Mutations at the interface of a nanobody designed against a Paenibacillus YopX family protein

The target is a YopX family protein from Paenibacillus. Its site combines a helical stretch rich in acidic residues and tyrosines with neighboring strands and loops that carry both hydrophobic and polar side chains.

Target sequence: MSREYKFRAWDGTEMYTPILADGKIYRCGRDFEDGNDAPHDNLMQYTGLKDKMGTGIYEGDILKVPDLYETPENTSMTYHNEIIRFSNCAFRLGNQLLCDYAEYVADECEVIGSKYTHPHLLKEGEGCSI

Starting nanobody sequence: QVQLVESGGGLAKPGGSLRLSCVATGTIFAVLGEGWYRQAPGKDRELVAEINFSGRTNYADSVKGRFTISRDDAKNAVYLQMSDLKSEDTAVYYCNIISYSKKKSKREYYDYWGQGTRVTVSS

This is the structural model for those sequences.
């Protein structure tokens, strides 16, 4: 089966679907025709996976992930956030290989934002792990 | 067939230290978390420490500040460093690993348990 190659880009204020040509990023067809590229926009690659709501998962997305263990202080369902990143030649859910968690992500996890639209969802140490 | 092998238990004096180890003898995919539980004679099994796949930890109040859970993914191992041991820590300690797998379109969480390692704290 062939992979689906999709990209998302961030222009500093909005997400958009870029036109990629000749190693350059264009925000729209008119910009492409006019040669007006966007070299500083942030490009994000589609992982090929969808969350439990059917939302496509991209590089930089933040997923809401259920906690598995109850604590004495916390008897209701709780969650933590994980970022999708690309490092060491692979997509990762936090520090783990995303491919090993594909079914778990599709069944139990939900995209709740991205590092660009919702930077406040990243706590110190969550988005900076290698 | 995956097996969890605990080691490092034994006899300790109050105030002493022990390091428990748990190594899986096989590959477990989609590990969601690892943990240590303990059971003293005549008591229910209780959670001691847990670490999820992202490295976040949680501890029982009775062991906070004394015990540390850690993981070595390269060795497929999880550890419990126990310090400042007390007689109340006497128990059989069990390693637990939770994974996710789907069977015939049914979601399933799988628990793997070790056979336990005994810790005895006495003067």
């Amino acid at each position: 089966m062939s992979r689906e190659y999709k990209f998302r880009a961030w222009d500093g204020t909005e997400m958009y679907t870029p036109i990629l040509a000749d190693g350059k990023i264009y925000r729209c067809g008119r910009d492409f025709e006019d040669g007006n590229d966007a070299p500083h926009d942030n490009l994000m690659q589609y992982t090929g996976l969808k969350d439990k709501m059917g939302t496509g998962i991209y590089e930089g997305d933040i997923l809401k992930v259920p906690d598995l263990y109850e604590t004495p202080e916390n008897t209701s369902m709780t969650y933590h956030n994980e970022i999708i990143r690309f490092s060491n030649c692979a997509f990762r859910l936090g520090n783990q290989l995303l491919c090993d968690y594909a079914e778990y992500v599709a069944d139990e996890c939900e995209v709740i934002g991205s590092k660009y639209t919702h930077p406040h969802l990243l706590k110190e140490g969550e988005g900076c792990s290698i | 067939q995956v097996q969890l092998v605990e080691s490092g238990g034994g006899l300790a004096k109050p105030g002493g230290s022990l390091r428990l180890s748990c190594v899986a003898t096989g590959t477990i995919f989609a590990v969601l978390g690892e943990g240590w539980y303990r059971q003293a004679p005549g008591k229910d099994r209780e959670l001691v420490a847990e670490i999820n796949f992202s490295g976040r930890t949680n501890y029982a109040d009775s062991v906070k500040g004394r015990f540390t859970i850690s993981r070595d993914d390269a060795k497929n191992a999880v550890y419990l460093q126990m310090s400042d041991l007390k007689s109340e820590d006497t128990a059989v300690y069990y390693c637990n690993i939770i994974s996710y797998s789907k069977k015939k379109s049914k979601r399933e969480y799988y628990d793997y348990w070790g056979q336990g390692t005994r810790v005895t704290v006495s003067s």

Residues are numbered sequentially along each chain, not by an antibody scheme. In the starting binder, CDR1 lies against target Leu68, Tyr101 and Tyr104. CDR2 sets Phe53 against target Val65, Leu93 and Tyr101 and hydrogen-bonds to target His80, Glu82 and Gln96, while CDR3 meets target Glu103, Asp107 and Glu108. All structures and effects are computational predictions, unconfirmed by experiment. Each mutant is compared with its parent, the best design up to that point.

1. When L32M/G33A is modeled, the stability of the complex is essentially unaffected. Binder Met32 rests against target Leu68, Tyr101 and Tyr104 as leucine did, and Ala33, like glycine, only grazes target Leu68. These conservative changes appear to preserve the hydrophobic fit. The starting design remains the parent.

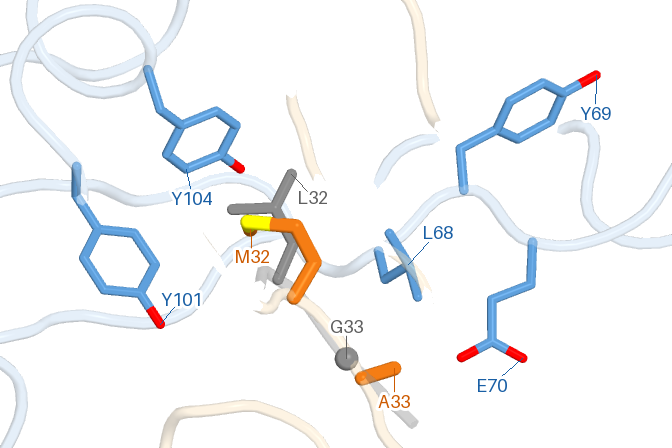
L32M/G33A near target Leu68, Tyr101 and Tyr104, with old side chains in gray, new ones in orange and target residues in blue. Throughout, dashed lines are the polar contacts of just the one model drawn; some don't hold up in repeat predictions, and the text doesn't count them.

2. G33D/N58S is predicted to bind more weakly than the parent. Binder Ser58 gains contact with target Tyr69, while Asp33 merely brushes target Leu68 and Tyr69. An unpaired carboxylate beside these largely nonpolar side chains may cost more than the new contact returns. Neither mutation is kept.

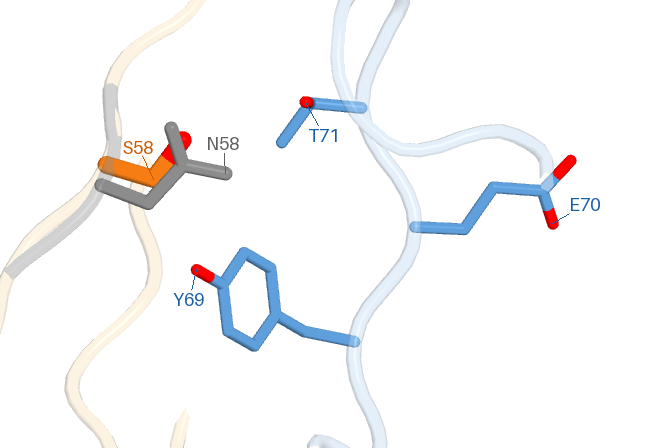
N58S beside target Tyr69, Glu70 and Thr71.

3. In the model, V31P/S54T renders the binder stickier toward the target. Binder Thr54 keeps serine's hydrogen bond to target Glu82, adds one to His80 and packs against Glu82 and Leu93, plausibly helped by its extra methyl group. Binder Pro31 preserves the backbone hydrogen bond to target Tyr101 and may stiffen CDR1. Either could contribute, and both are carried forward.

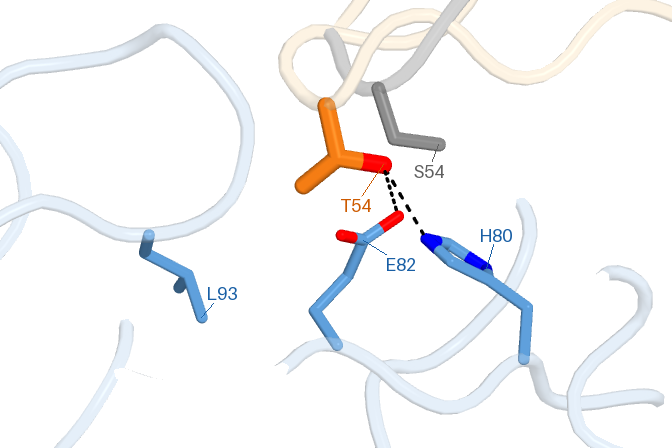
S54T with target His80, Glu82 and Leu93.

4. When A30I/I98K is modeled, the complex is stabilized. Binder Ile30 lies against target Tyr101 and binder Lys98 against target Tyr69, as their predecessors did. Elsewhere, binder Thr54 and Arg107 gain hydrogen bonds to the target backbone at Asn95 and Asp107, respectively. Isoleucine may cover the tyrosine ring better than alanine, and lysine may suit the acidic target. This mutant becomes the parent.

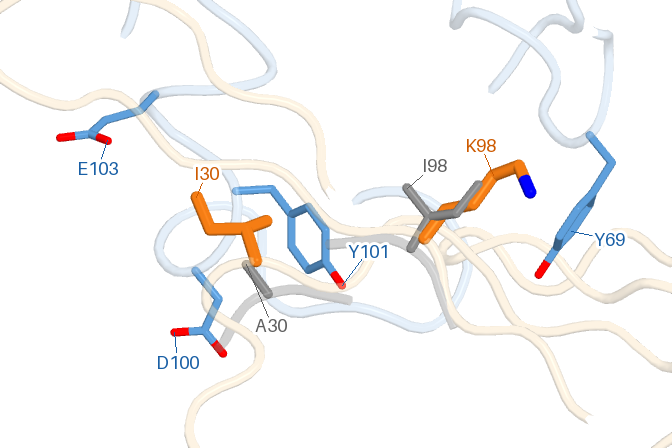
A30I/I98K with target Tyr69, Asp100 and Tyr101.

5. Against the parent, predicted binding of P31T/T54I is far weaker. Binder Thr31 retains the backbone bond to target Tyr101. Binder Ile54 touches target Glu82, Leu93 and Gly94 but loses threonine's hydrogen bonds to His80, Glu82 and the Asn95 backbone. Packing seems a poor substitute for the hydroxyl, although losing the proline may also matter. The parent is retained.

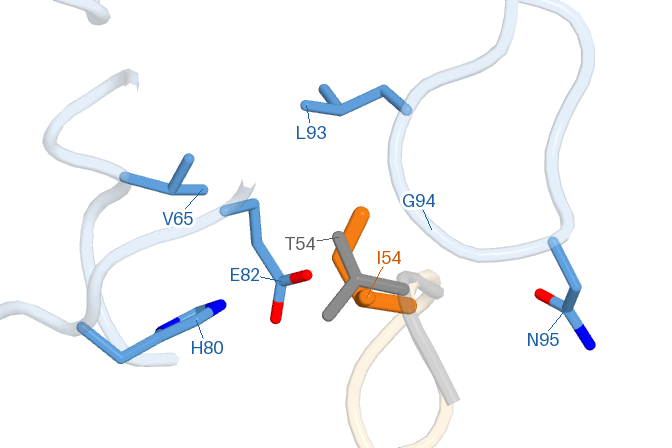
T54I among target His80, Glu82, Leu93 and Gly94.

6. I30A/K102R is expected to render the binder less sticky. Binder Ala30 only skims target Tyr101, against which isoleucine packed. Binder Arg102 keeps lysine's salt bridge to target Asp107 but shifts its packing from that residue to Glu103. With the charge conserved, lost hydrophobic cover is a plausible, though not isolated, cause. Both mutations are dropped.

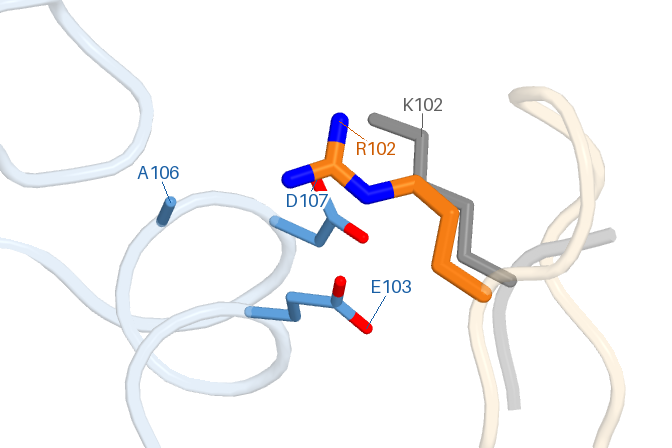
K102R near target Glu103, Ala106 and Asp107.

7. Modeling P31M/L32F/K102H destabilizes the complex. Binder Met31 loses the backbone bond to target Tyr101, and binder Phe32 trades target Leu68 for Tyr69 while keeping Tyr104. Binder His102, probably uncharged, offers target Asp107 a hydrogen bond in place of a salt bridge. Binder Asn52 also loses its bond to target His80, so the penalty may be spread across the loops. The parent stands.

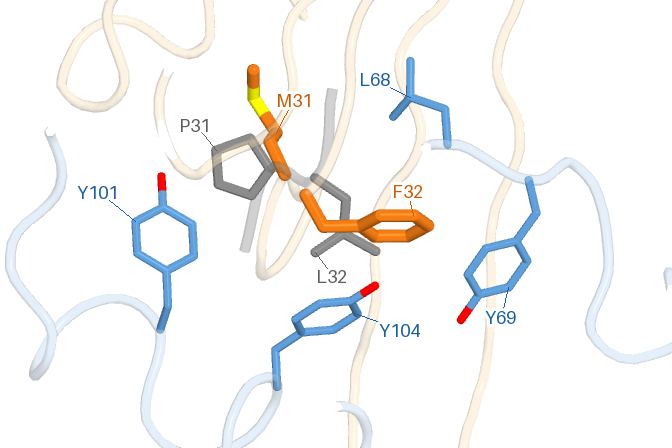
P31M/L32F with target Leu68, Tyr69, Tyr101 and Tyr104.

8. G35E/F53Y/Y100R gives far weaker predicted binding than the parent. The mutant cannot be placed reliably on the target, so its contacts offer no explanation. In the parent, binder Phe53 sits among target Val65, Leu93, Gln96, Tyr101 and Tyr104, where an added hydroxyl might fit poorly. Replacing the ring of binder Tyr100 or charging its position 35 could also be responsible. None is kept.

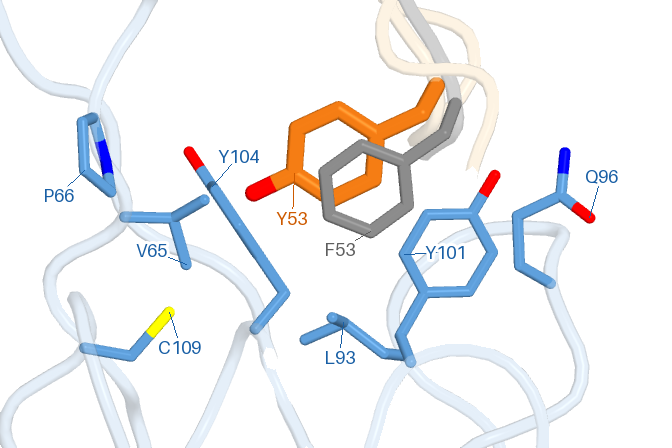
F53Y with target Val65, Leu93, Gln96, Tyr101 and Tyr104.

9. In the prediction, G35Y/F53K renders the binder far less sticky. Again no dependable binding mode emerges. Lysine would bring a charge into the largely hydrophobic pocket that holds binder Phe53, and tyrosine may crowd the space at binder Gly35, which lightly touches target Tyr69. Both positions also change in mutant 8, so their effects remain inseparable. The parent is unchanged.

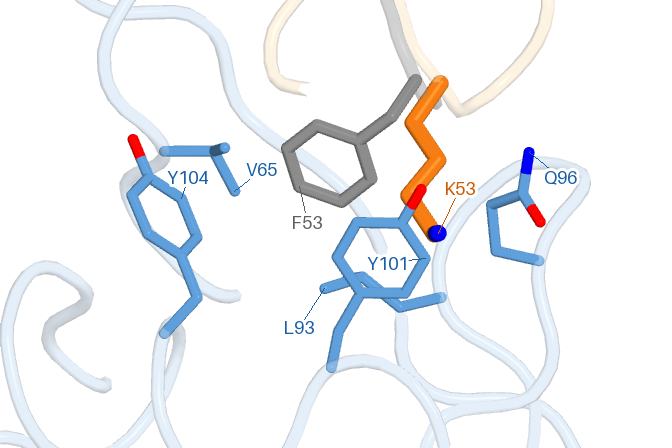
F53K, overlaid on the parent's pose, with target Val65, Leu93, Tyr101 and Tyr104.

10. When T54S/Y109D is modeled, the complex is destabilized. The binder shifts, and its Ser54 retains only the hydrogen bond to target Glu82. Binder Asp109 loses tyrosine's bond to target Glu108 and may be repelled by that carboxylate. The result agrees with mutant 3 in suggesting a preference for threonine over serine. Neither mutation is retained.

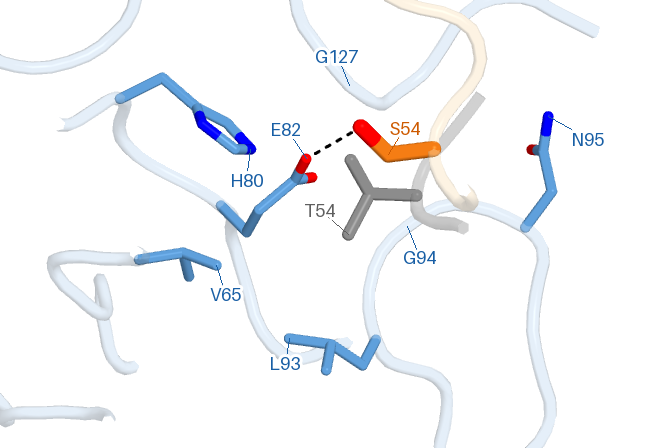
T54S among target His80, Glu82, Leu93 and Asn95.

11. Relative to the parent, F29P/G55D/Y110T is predicted to bind more strongly. Binder Asp55 hydrogen-bonds to target Asn95, which glycine scarcely reached; an amide is a suitable donor for a carboxylate. Binder Pro29 makes no lasting contact and Thr110 just reaches target Tyr69, though either may act indirectly. Binder Asp73, in the framework, gains a bond to target Gln96, while binder Thr54 gives up its backbone bond to target Asn95. All three mutations pass into the new parent.

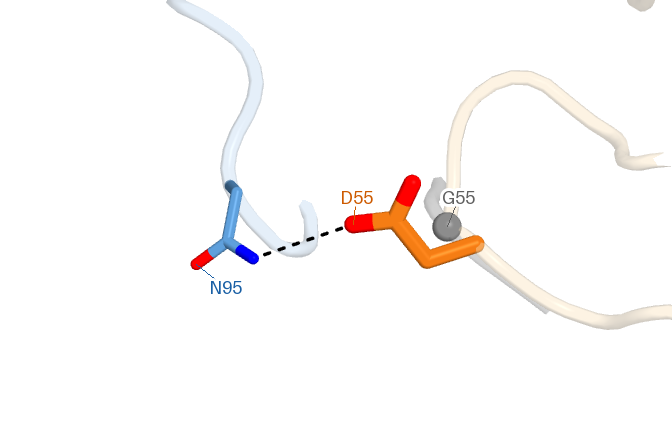
G55D beside target Asn95.

12. Y100W/R107Y renders the modeled binder less sticky. Binder Trp100 keeps tyrosine's packing partners and moves its hydrogen bond from target Asp107 to Glu108. Binder Tyr107 loses arginine's salt bridge to target Glu108 and its hold on Asp107. The larger aromatic surface apparently does not make up for the lost charge pairing. The parent is kept.

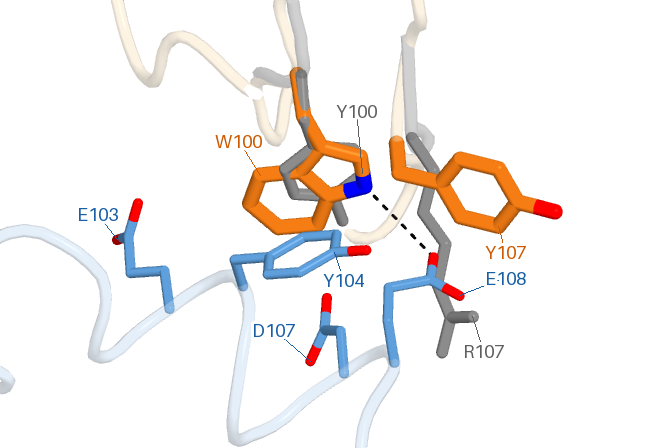
Y100W/R107Y with target Glu103, Tyr104, Asp107 and Glu108.

13. With F53M/R107N, the computed complex is destabilized. Binder Met53 still meets target Gln96, Tyr101 and Tyr104 but no longer Val65 or Leu93, suggesting that a flexible chain fills the pocket less well than a ring. Binder Asn107, short and neutral, loses arginine's contacts with target Asp107 and Glu108. Both mutations are discarded.

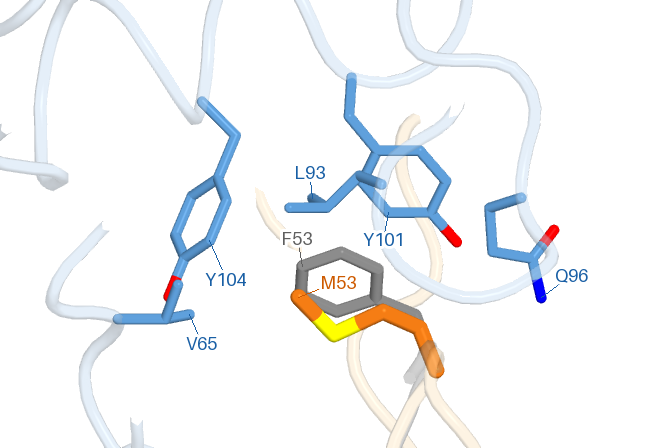
F53M among target Val65, Leu93, Gln96, Tyr101 and Tyr104.

14. Y100T/K102Y/R107V is predicted to bind far more weakly than the parent. Binder Thr100 hardly reaches target Tyr104, and binder Val107 only grazes target Asp107. Binder Tyr102 takes over the contacts of the former Tyr100, but the salt bridges to target Asp107 and Glu108 are gone, which probably contributes to the large loss. The parent stands.

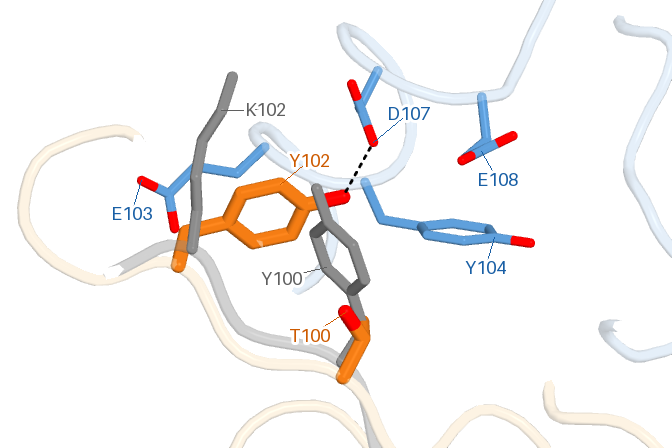
Y100T/K102Y with target Glu103, Tyr104, Asp107 and Glu108.

15. In the model, D55Y/R107G leaves the binder less sticky. Binder Tyr55 loses aspartate's bond to target Asn95 and only brushes Gln96. Binder Gly107 has no side chain to pair with target Glu108 and loses contact with Asp107. Either loss could account for the decline, and neither mutation is kept.

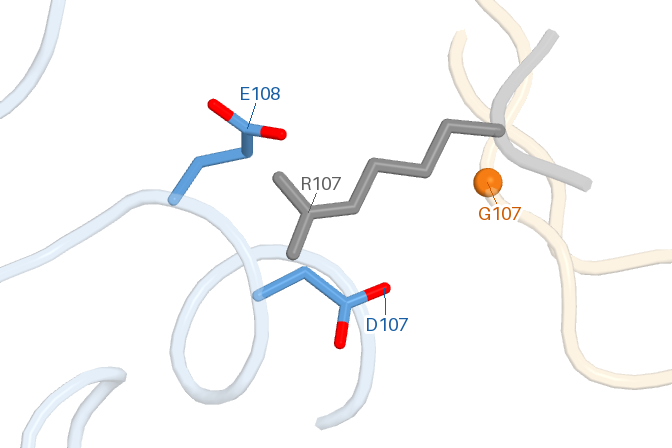
R107G near target Asp107 and Glu108.

16. When I30R/G33R/Y100F is modeled, the complex is greatly destabilized. Binder Arg30 and Arg33 bond to the target backbone at Asp100 and Leu68, respectively, but form no salt bridges, and isoleucine's packing against target Tyr101 and Tyr104 disappears. Binder Phe100 lacks the hydroxyl that bonded to target Asp107. Added positive charge thus seems insufficient by itself, even on this acidic target. The parent is retained.

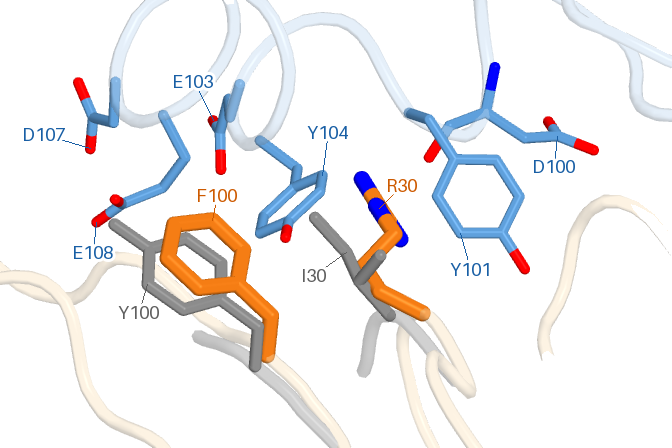
I30R/Y100F with target Asp100, Tyr101, Tyr104 and Asp107.

The best design overall is mutant 11, which carries F29P/A30I/V31P/S54T/G55D/I98K/Y110T and is predicted to bind far more strongly than the starting nanobody.

Final sequence: QVQLVESGGGLAKPGGSLRLSCVATGTIPIPLGEGWYRQAPGKDRELVAEINFTDRTNYADSVKGRFTISRDDAKNAVYLQMSDLKSEDTAVYYCNIKSYSKKKSKREYTDYWGQGTRVTVSS

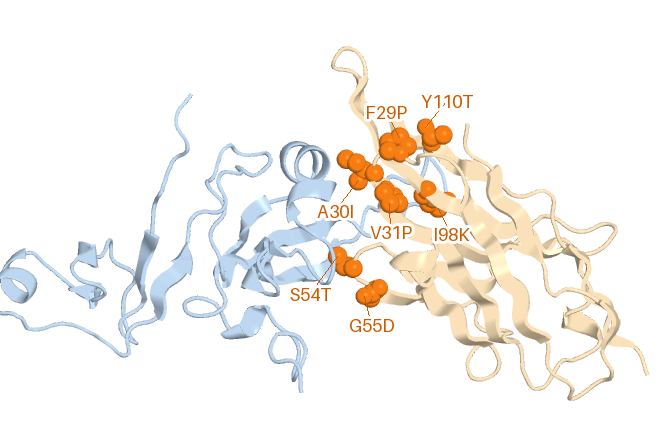
The final complex, with the target in pale blue, the binder in pale orange and side chains that differ from the start as orange spheres.

Because every mutant combines mutations, the preferences at single positions are inferences. In CDR2, the predictions favor phenylalanine at binder position 53, in the pocket lined by target Val65, Leu93, Tyr101 and Tyr104. Next to it, they favor threonine at 54 for target His80 and Glu82, and aspartate at 55 for target Asn95. In CDR1, they favor hydrophobic Ile30 against the target tyrosines, proline at 31, leucine or methionine at 32 and a small, uncharged residue at 33.

In CDR3, the predictions favor binder Lys102 and Arg107, which pair with target Asp107 and Glu108, and binder Tyr100 and Tyr109, which hydrogen-bond to the same acids. Binder Lys98 is accommodated against target Tyr69. The binder changes to avoid are removing those salt bridges, replacing Phe53, losing the hydroxyl or methyl of Thr54, and putting bulky or charged side chains at Gly33 or Gly35.